The starting design is an antibody Fv, a pair of heavy and light variable domains, set against the protein component of bacterial ribonuclease P.

Target sequence: MLAKDIKLSRKDNIREIIEKGTEIRSSYFVIKISPSDSDHTKFAVVVSSKISKKAVERNKLRRRIYEIIRLNLNKFSIEPAEKIVILTRSRAISASYKTLENELIKIL

Starting design: VH: EVQLVESGGGLVKPGGSLRLSCAASGYNFTKDFMHWVRQAPGKGLEWIGYIKPLKGTTHYNEKFKTRFTISVDKAKNSAYLQMNSLRAEDTAVYYCTRRNRRGLTFDYWGQGTLVTVSS VL: DIQMTQSPSSLSASVGDRVTITCRASEDVASAVAWYQQKPGKVPKLLIYDASKLQTGVPSRFSGTGSGTDYTLTISSLQPEDVATYFCQQHVSVTATFGQGTKLEIK

Predicted complex (target, then binder):
């Protein structure tokens, strides 16, 4: 059984979403949103090298945020379908799982 | 256009309970989010919490989490604030206010309902 | 919680004056600041969001500036209908917090 794919693909032109998308700015995230023709909302999580020089730390944060998204999809208001890019801010690296979870549920 | 109407305020004794209502109209009630905010006489605004009406997801200011509960009735396009164990310092005008799902600010406010907690 | 401190707490000015109200956050709020107007006996009305963006239907004499921890609401030429209490609000965190308000009166 295949899990529902929540990740934006390389075909989705993530750069254009970042440049032209509707912006929501919070303590831990900058969120960019574009309309989507697909049947469900998909996400990309971007952790800049400016947040941490250590790739291991960036990858851990990115995986944590994707896990938060997967576990809380039914708490998000994501109808109609959208393309959502989640850019992390520096404060996110030291934030607790619960803090990041609460912020994403509030925004999404 | 968008209208929010609170009701259910009144005089209540310390230790008592009260349920406030917020009737919403003029927009898709389940698409946007509802917040409660209060204002003590002569004081500023204090955020209480929100609810996402579609699924009933809530979050509270820690100050109120144990005594206050937010709920919705989607069929009536209404939100509720259940307040328990009321104290004199809970005396305030209580507002419901809408947050658009694509924003973080409060764009429409109800007229408010006065709650007075006094012996 | 992020504290928002407004100044002044009250002020009195004449019609036509330039009025400035400031708001200081206890930490960087990344321009996620809103300003509300509450006229006597009325409900709060959103004026400014994202520090500087004017809400639809708000007169252009209202403007907002600021970054980091320091934010300013300006009324370029005060009108009689601007008698109100003005509140700032940070919208960067889950727990929204408001300034204590600035009461504006006209002489």

Binder residues carry the prefix H: or L: for the heavy or light chain, and target residues have none. Numbering is sequential along each chain. No experiment stands behind these structures and binding outcomes; all are computed predictions.

The Fv gathers around the target helix bearing N102, I105 and K106. H:Y50, H:H59 and L:V94 lie against it, while H:R99 and the backbone of L:S93 hydrogen-bond to K106. H:K52 bonds to the backbone of K75 and I105, with H:T57 resting on K75 and H:F33 on S77. In CDR-H3, H:R101 and H:R102 form salt bridges with E82, and H:L104 touches I24. On the light-chain side, L:V92 meets S27 and L:E27 pairs with R91.

## Step 1: H:33, H:50 and H:102

The first variant combines F to I at position H:33, Y to N at H:50 and R to T at H:102. It is predicted to be a far weaker binder than the starting design, which remains the running best. No reliable pose emerges. The mutations remove the rings facing S77 and K106 and a charge paired with E82, and their effects cannot be separated.

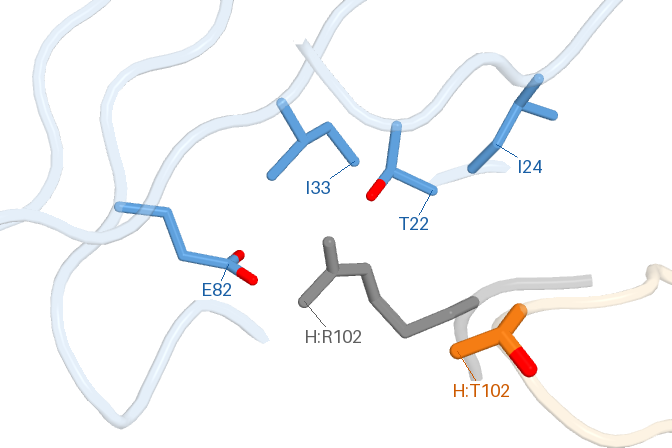
R to T at H:102, overlaid on the earlier pose near T22, I24, I33 and E82, with the old side chain gray, the new one orange and target residues blue. Here and below, any dashes link polar atoms that lie close in one sampled model; the text counts only contacts that most of the models share.

## Step 2: H:52, H:99, L:93 and L:94

After K to T at position H:52, R to E at H:99, S to D at L:93 and V to Y at L:94, modelled binding moves sharply downward. The complex cannot be placed with confidence. All these sites touched the helix around K106, and neither the short threonine nor the acidic glutamate is likely to reproduce the old hydrogen bonds to target backbone.

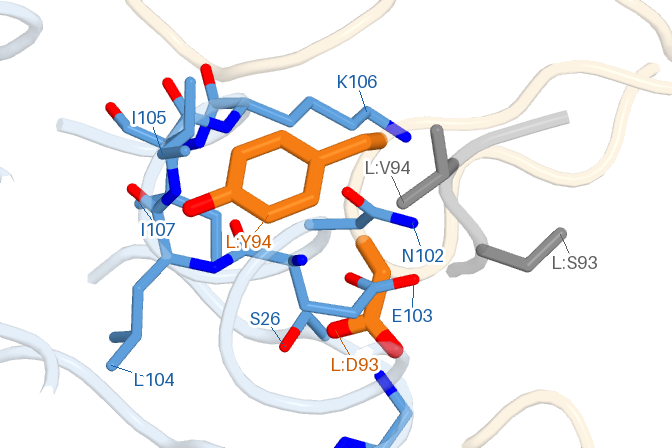
V to Y at L:94 and S to D at L:93, overlaid on the earlier pose near S27, N102 and K106.

## Step 3: L:94

The single mutation V to L at position L:94 is predicted to be strongly affinity-reducing. Valine fitted against N102 and K106, whereas the leucine variant has no dependable pose. Both side chains are hydrophobic, so this particular interface may be sensitive to a small change in shape.

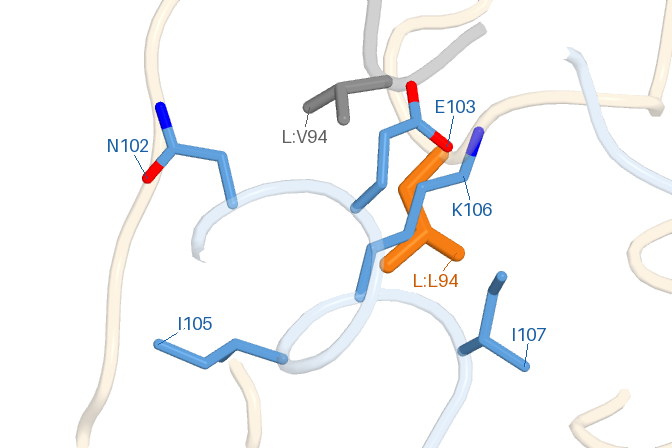
V to L at L:94, overlaid on the earlier pose beside N102, E103 and K106.

## Step 4: H:50, H:102 and H:104

For Y to D at position H:50, R to E at H:102 and L to E at H:104, the computed consequence is a loss of binding. H:D50 gives up the contact with K106, and H:E102 leaves I33 and E82 for T22. H:E104 exchanges packing on I24 for a salt bridge with K106, but also approaches E103, where like charges may offset the benefit. The starting design stays in place.

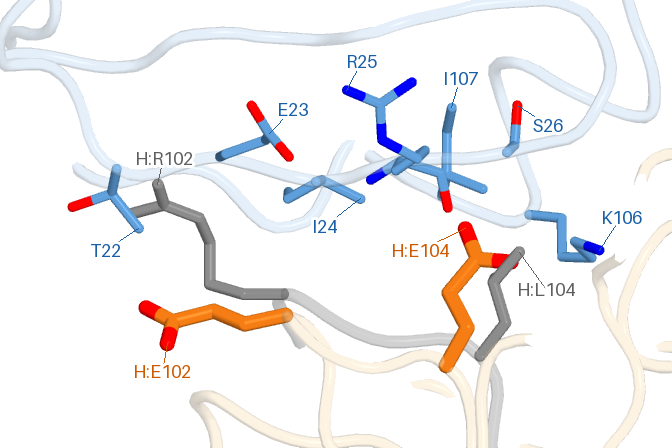
R to E at H:102 and L to E at H:104 near T22, I24 and K106, with the old binder overlaid on the new pose.

## Step 5: H:31, L:92 and L:94

With K to Y at position H:31, V to L at L:92 and V to F at L:94, the design is expected to bind far more weakly than the running best. Its pose is unresolved. H:K31 had no stable contact to lose, so crowding where the valines met S27, N102 and K106 is a plausible cause.

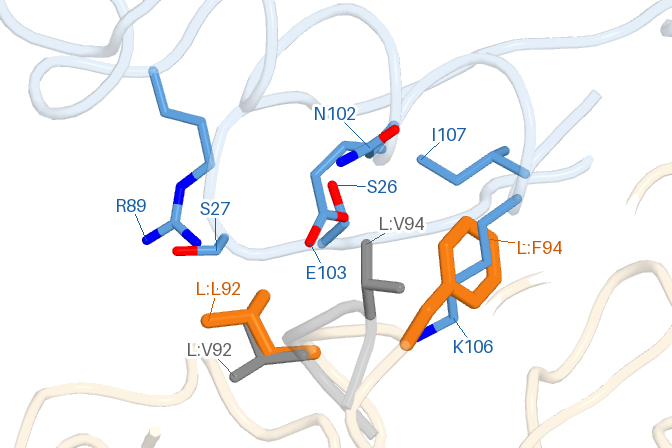
V to L at L:92 and V to F at L:94, overlaid on the earlier pose near S27, N102 and K106.

## Step 6: H:50, H:52, L:93 and L:94

After Y to Q at position H:50, K to R at H:52, S to N at L:93 and V to W at L:94, predicted binding falls steeply. No trustworthy arrangement is found. Arginine keeps the charge of H:K52 but has a broader tip, and tryptophan is much bulkier than valine. Either might disturb the fit along the helix.

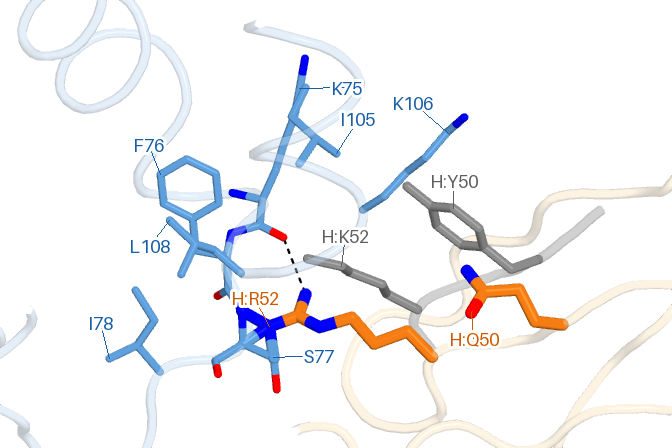
K to R at H:52 and Y to Q at H:50, with K75, I105 and K106.

## Step 7: H:57

The mutation T to Y at position H:57 is predicted to be strongly affinity-enhancing, and the variant becomes the running best. Threonine touched only K75, but tyrosine spans K75 and I105. Its ring probably suits the nonpolar surface offered by the lysine stem and the isoleucine. Elsewhere, H:L54 settles on S77 and E79, and H:R102 moves from I33 and E82 to T22.

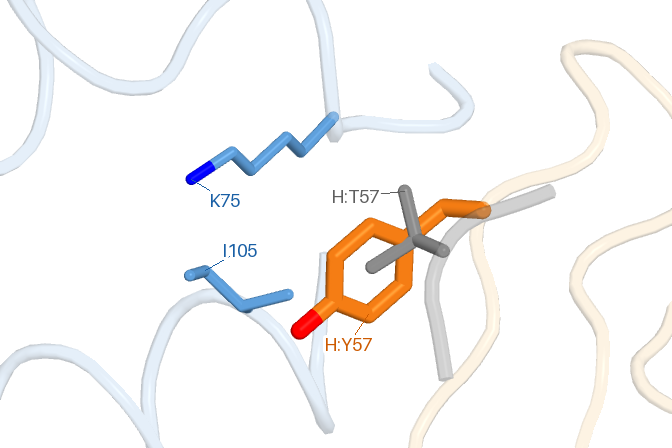
T to Y at H:57, with K75 and I105.

## Step 8: H:55, L:30 and L:32

Together, K to N at position H:55, A to E at L:30 and A to F at L:32 bring a computed gain in binding, and all are carried forward. Each site previously only grazed the target. H:N55 now hydrogen-bonds to the backbone of N74, K75 and F76. L:E30 bonds to S27 and pairs with the basic R89 and R91, although L:D28 loses a salt bridge to R91. L:F32 covers R25, S26 and S27. The credit belongs to the set.

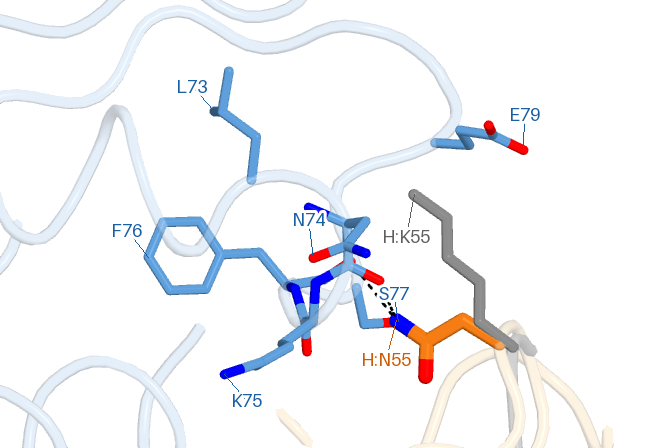
K to N at H:55, with N74, K75 and F76.

## Step 9: H:102, L:31 and L:94

The variant with R to E at position H:102, S to D at L:31 and V to L at L:94 is predicted to bind about as well as the running best, and is not kept. Position H:102 touches T22 with either charge, and L:31 stays out of steady contact. L:L94 retains N102 and K106 but loses E103. Leucine is tolerated in this combination, so its effect in step 3 seems to depend on context.

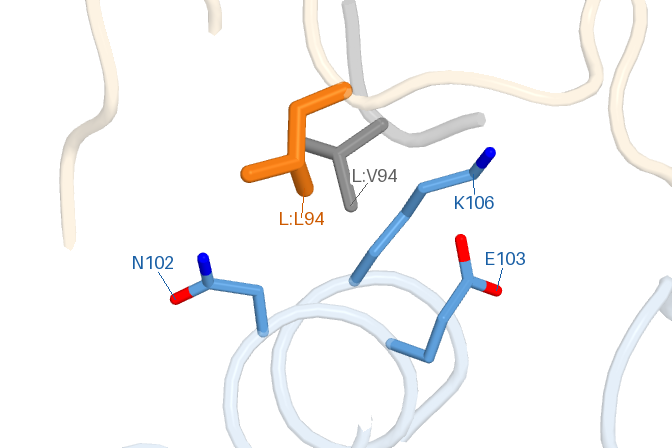
V to L at L:94, with N102, E103 and K106.

## Step 10: H:33, H:57 and L:32

Following F to Y at position H:33, Y to R at H:57 and F to Y at L:32, modelled binding drops far below the running best. The pose becomes uncertain. Arginine replaces the ring on K75 and I105 with a positive charge that K75 may repel, while the added hydroxyls change the rings facing S77 and R25 to S27.

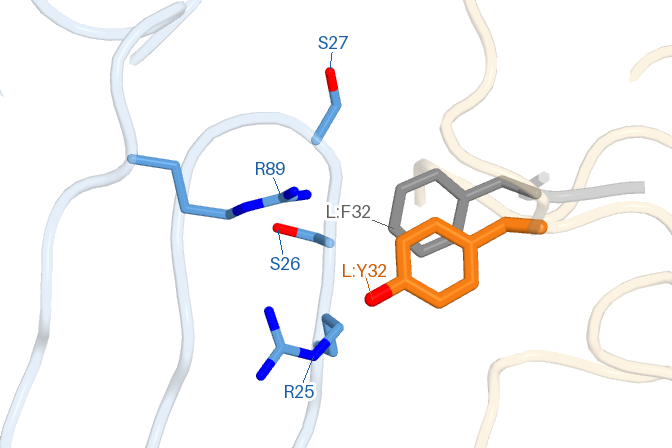
F to Y at L:32, overlaid on the earlier pose near R25, S26 and S27.

## Step 11: H:33, H:55, H:102 and H:104

The set F to Y at position H:33, N to G at H:55, R to K at H:102 and L to S at H:104 is computed to be strongly affinity-reducing. H:Y33 keeps its packing and adds hydrogen bonds to S77 and the L108 backbone. However, H:G55 loses the bonds to N74 through F76, H:S104 no longer reaches S26, and H:K102 only brushes the target. Those losses may outweigh the new bonds.

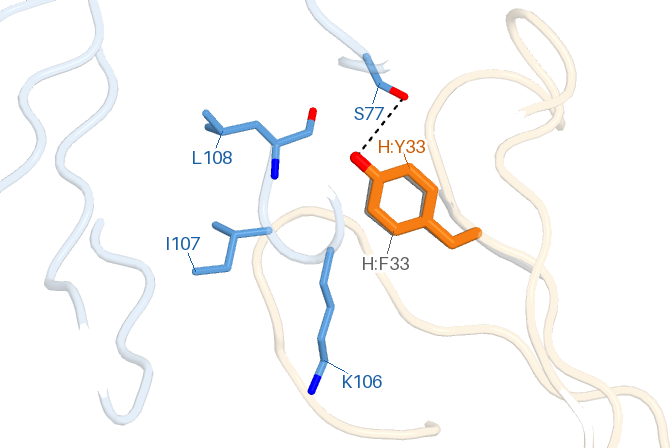
F to Y at H:33, with S77 and L108.

## Step 12: H:33, H:50, H:54 and H:102

For F to V at position H:33, Y to K at H:50, L to F at H:54 and R to H at H:102, the prediction is a large loss of binding. H:F54 adds I78 to its contacts, H:H102 stays on T22 and H:50 remains marginal. The smaller H:V33 loses S77, and the bonds from H:N55 to K75 and H:R101 to S77 disappear, suggesting a looser hold on this stretch.

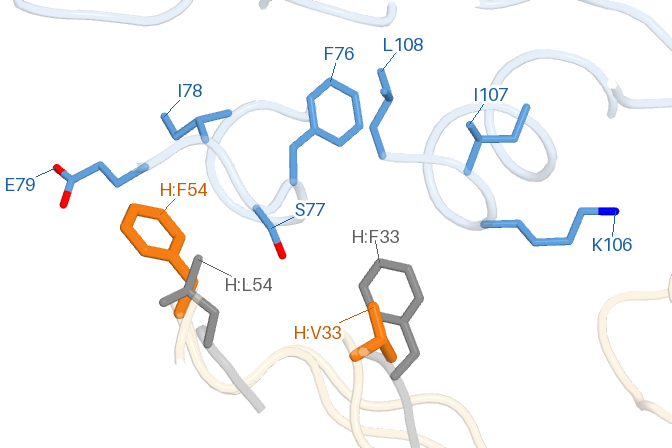
L to F at H:54 and F to V at H:33, with S77, I78 and E79.

## Step 13: H:54, H:101 and L:28

With L to M at position H:54, R to K at H:101 and D to N at L:28, the Fv is a far weaker predicted binder. H:M54 preserves packing on S77 and E79, and L:N28 loses only a faint contact with R91. H:K101 keeps the salt bridge to E82 and touches I24, but drops the bond to the S77 backbone. Arginine's branched tip may be needed to serve both E82 and S77.

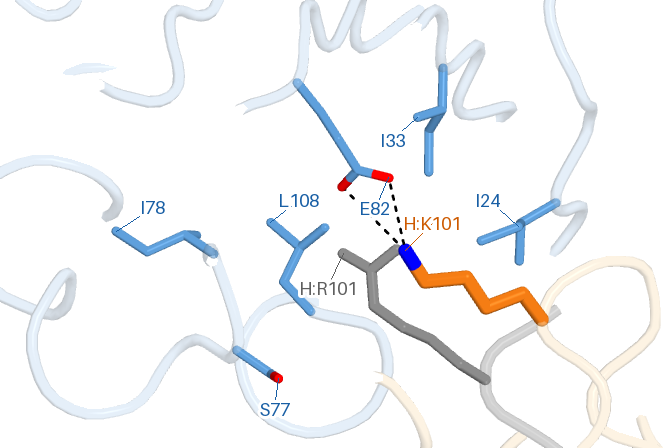
R to K at H:101, with I24, S77 and E82.

## Step 14: H:55, L:30, L:32 and L:93

After N to K at position H:55, E to A at L:30, F to I at L:32 and S to G at L:93, modelled binding barely moves, and the running best stands. H:K55 trades hydrogen bonds for packing on N74. L:A30 loses the salt bridges but touches S27 and R91 and bonds to R89 through its backbone. L:I32 still covers R25 and S26, and L:G93 keeps its backbone bond to K106. New contacts to K106 from L:H91 and L:V92 may compensate for the losses.

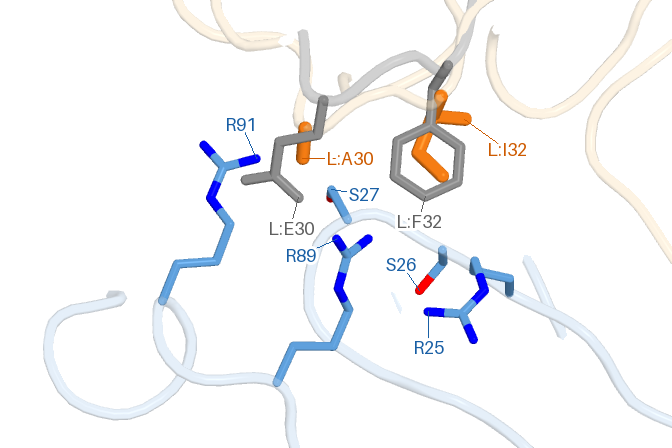
F to I at L:32 and E to A at L:30, with R25, S26, S27, R89 and R91.

## Step 15: H:52

On its own, K to M at position H:52 is predicted to be strongly affinity-reducing. No convincing pose remains. Methionine has a similar shape but lacks the amine that bonded to the backbone of K75 and I105, which points to those bonds as an anchor.

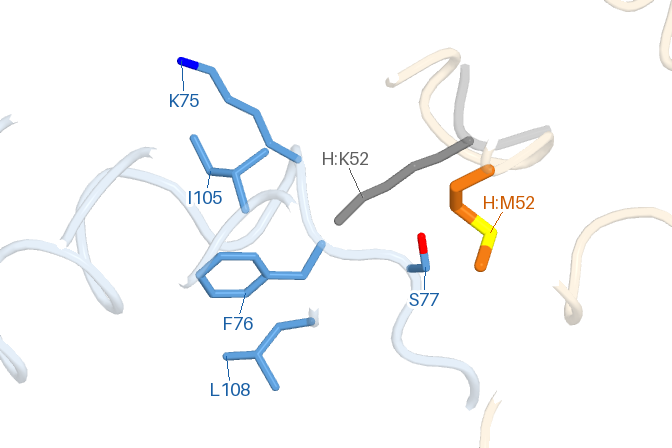
K to M at H:52, overlaid on the earlier pose near K75 and I105.

## Step 16: L:32

The computed consequence of F to Q at position L:32 is a large loss of binding. Glutamine makes no lasting contact where the ring covered R25 to S27, and nearby L:E30 loses its bonds to S27 and R91. Nonpolar packing here appears to steady the surrounding loop, consistent with the tolerance of isoleucine in step 14.

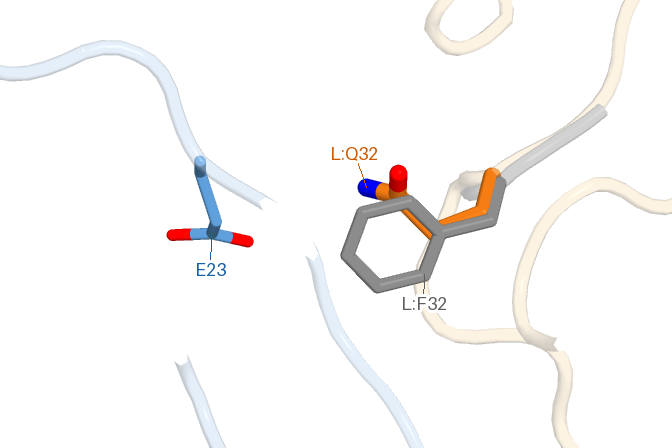
F to Q at L:32 near E23, with the old binder overlaid on the new pose.

## Step 17: H:28, H:102, L:29 and L:96

The variant with N to T at position H:28, R to E at H:102, V to I at L:29 and A to Y at L:96 is predicted to be a stronger binder, and becomes the running best. H:T28 and L:I29 make no steady contact, H:E102 stays on T22, and L:Y96 only skims K106. L:E30 gains packing on R91 but loses its salt bridge to R89. The contacts do not explain the improvement.

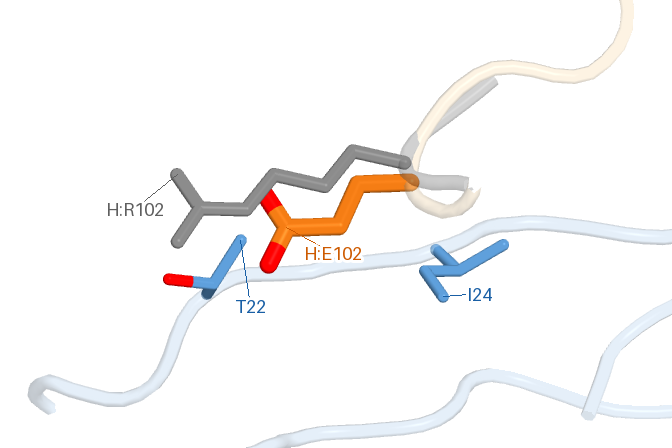
R to E at H:102, with T22 and I24.

## What the predictions favor

The best design overall carries the mutations of steps 7, 8 and 17. It has a confidently modelled interface and far better predicted binding than the start.

Final design: VH: EVQLVESGGGLVKPGGSLRLSCAASGYTFTKDFMHWVRQAPGKGLEWIGYIKPLNGYTHYNEKFKTRFTISVDKAKNSAYLQMNSLRAEDTAVYYCTRRNREGLTFDYWGQGTLVTVSS VL: DIQMTQSPSSLSASVGDRVTITCRASEDIESFVAWYQQKPGKVPKLLIYDASKLQTGVPSRFSGTGSGTDYTLTISSLQPEDVATYFCQQHVSVTYTFGQGTKLEIK

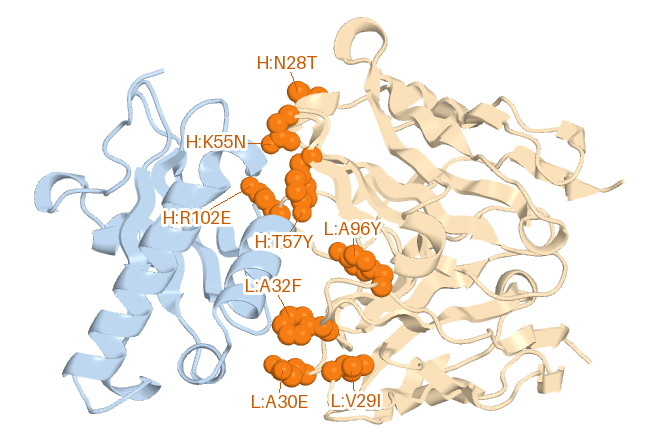
The whole final complex, with the target pale blue, the binder pale orange and side chains that differ from the start as orange spheres.

The predictions favor a firm hold on the K75 and I105 patch, with lysine at H:52 bonding to backbone and tyrosine at H:57 covering the side chains. At L:32 they favor a sizeable nonpolar residue against R25 and S26. These positions have the clearest support, from single mutations.

Less directly, they favor keeping phenylalanine at H:33 on S77, arginine at H:101 between S77 and E82, and arginine at H:99 on the K106 backbone. Asparagine at H:55 and glutamate at L:30 suit the exposed backbone near K75 and the basic R91, though both can be replaced in combination with other changes. H:102 accepts either charge.

The changes to avoid are removing the amine at H:52 and putting glutamine at L:32. Aromatic bulk at L:94, a positive charge at H:57 and an acid close to E103 also warrant caution, although each appears only alongside other mutations.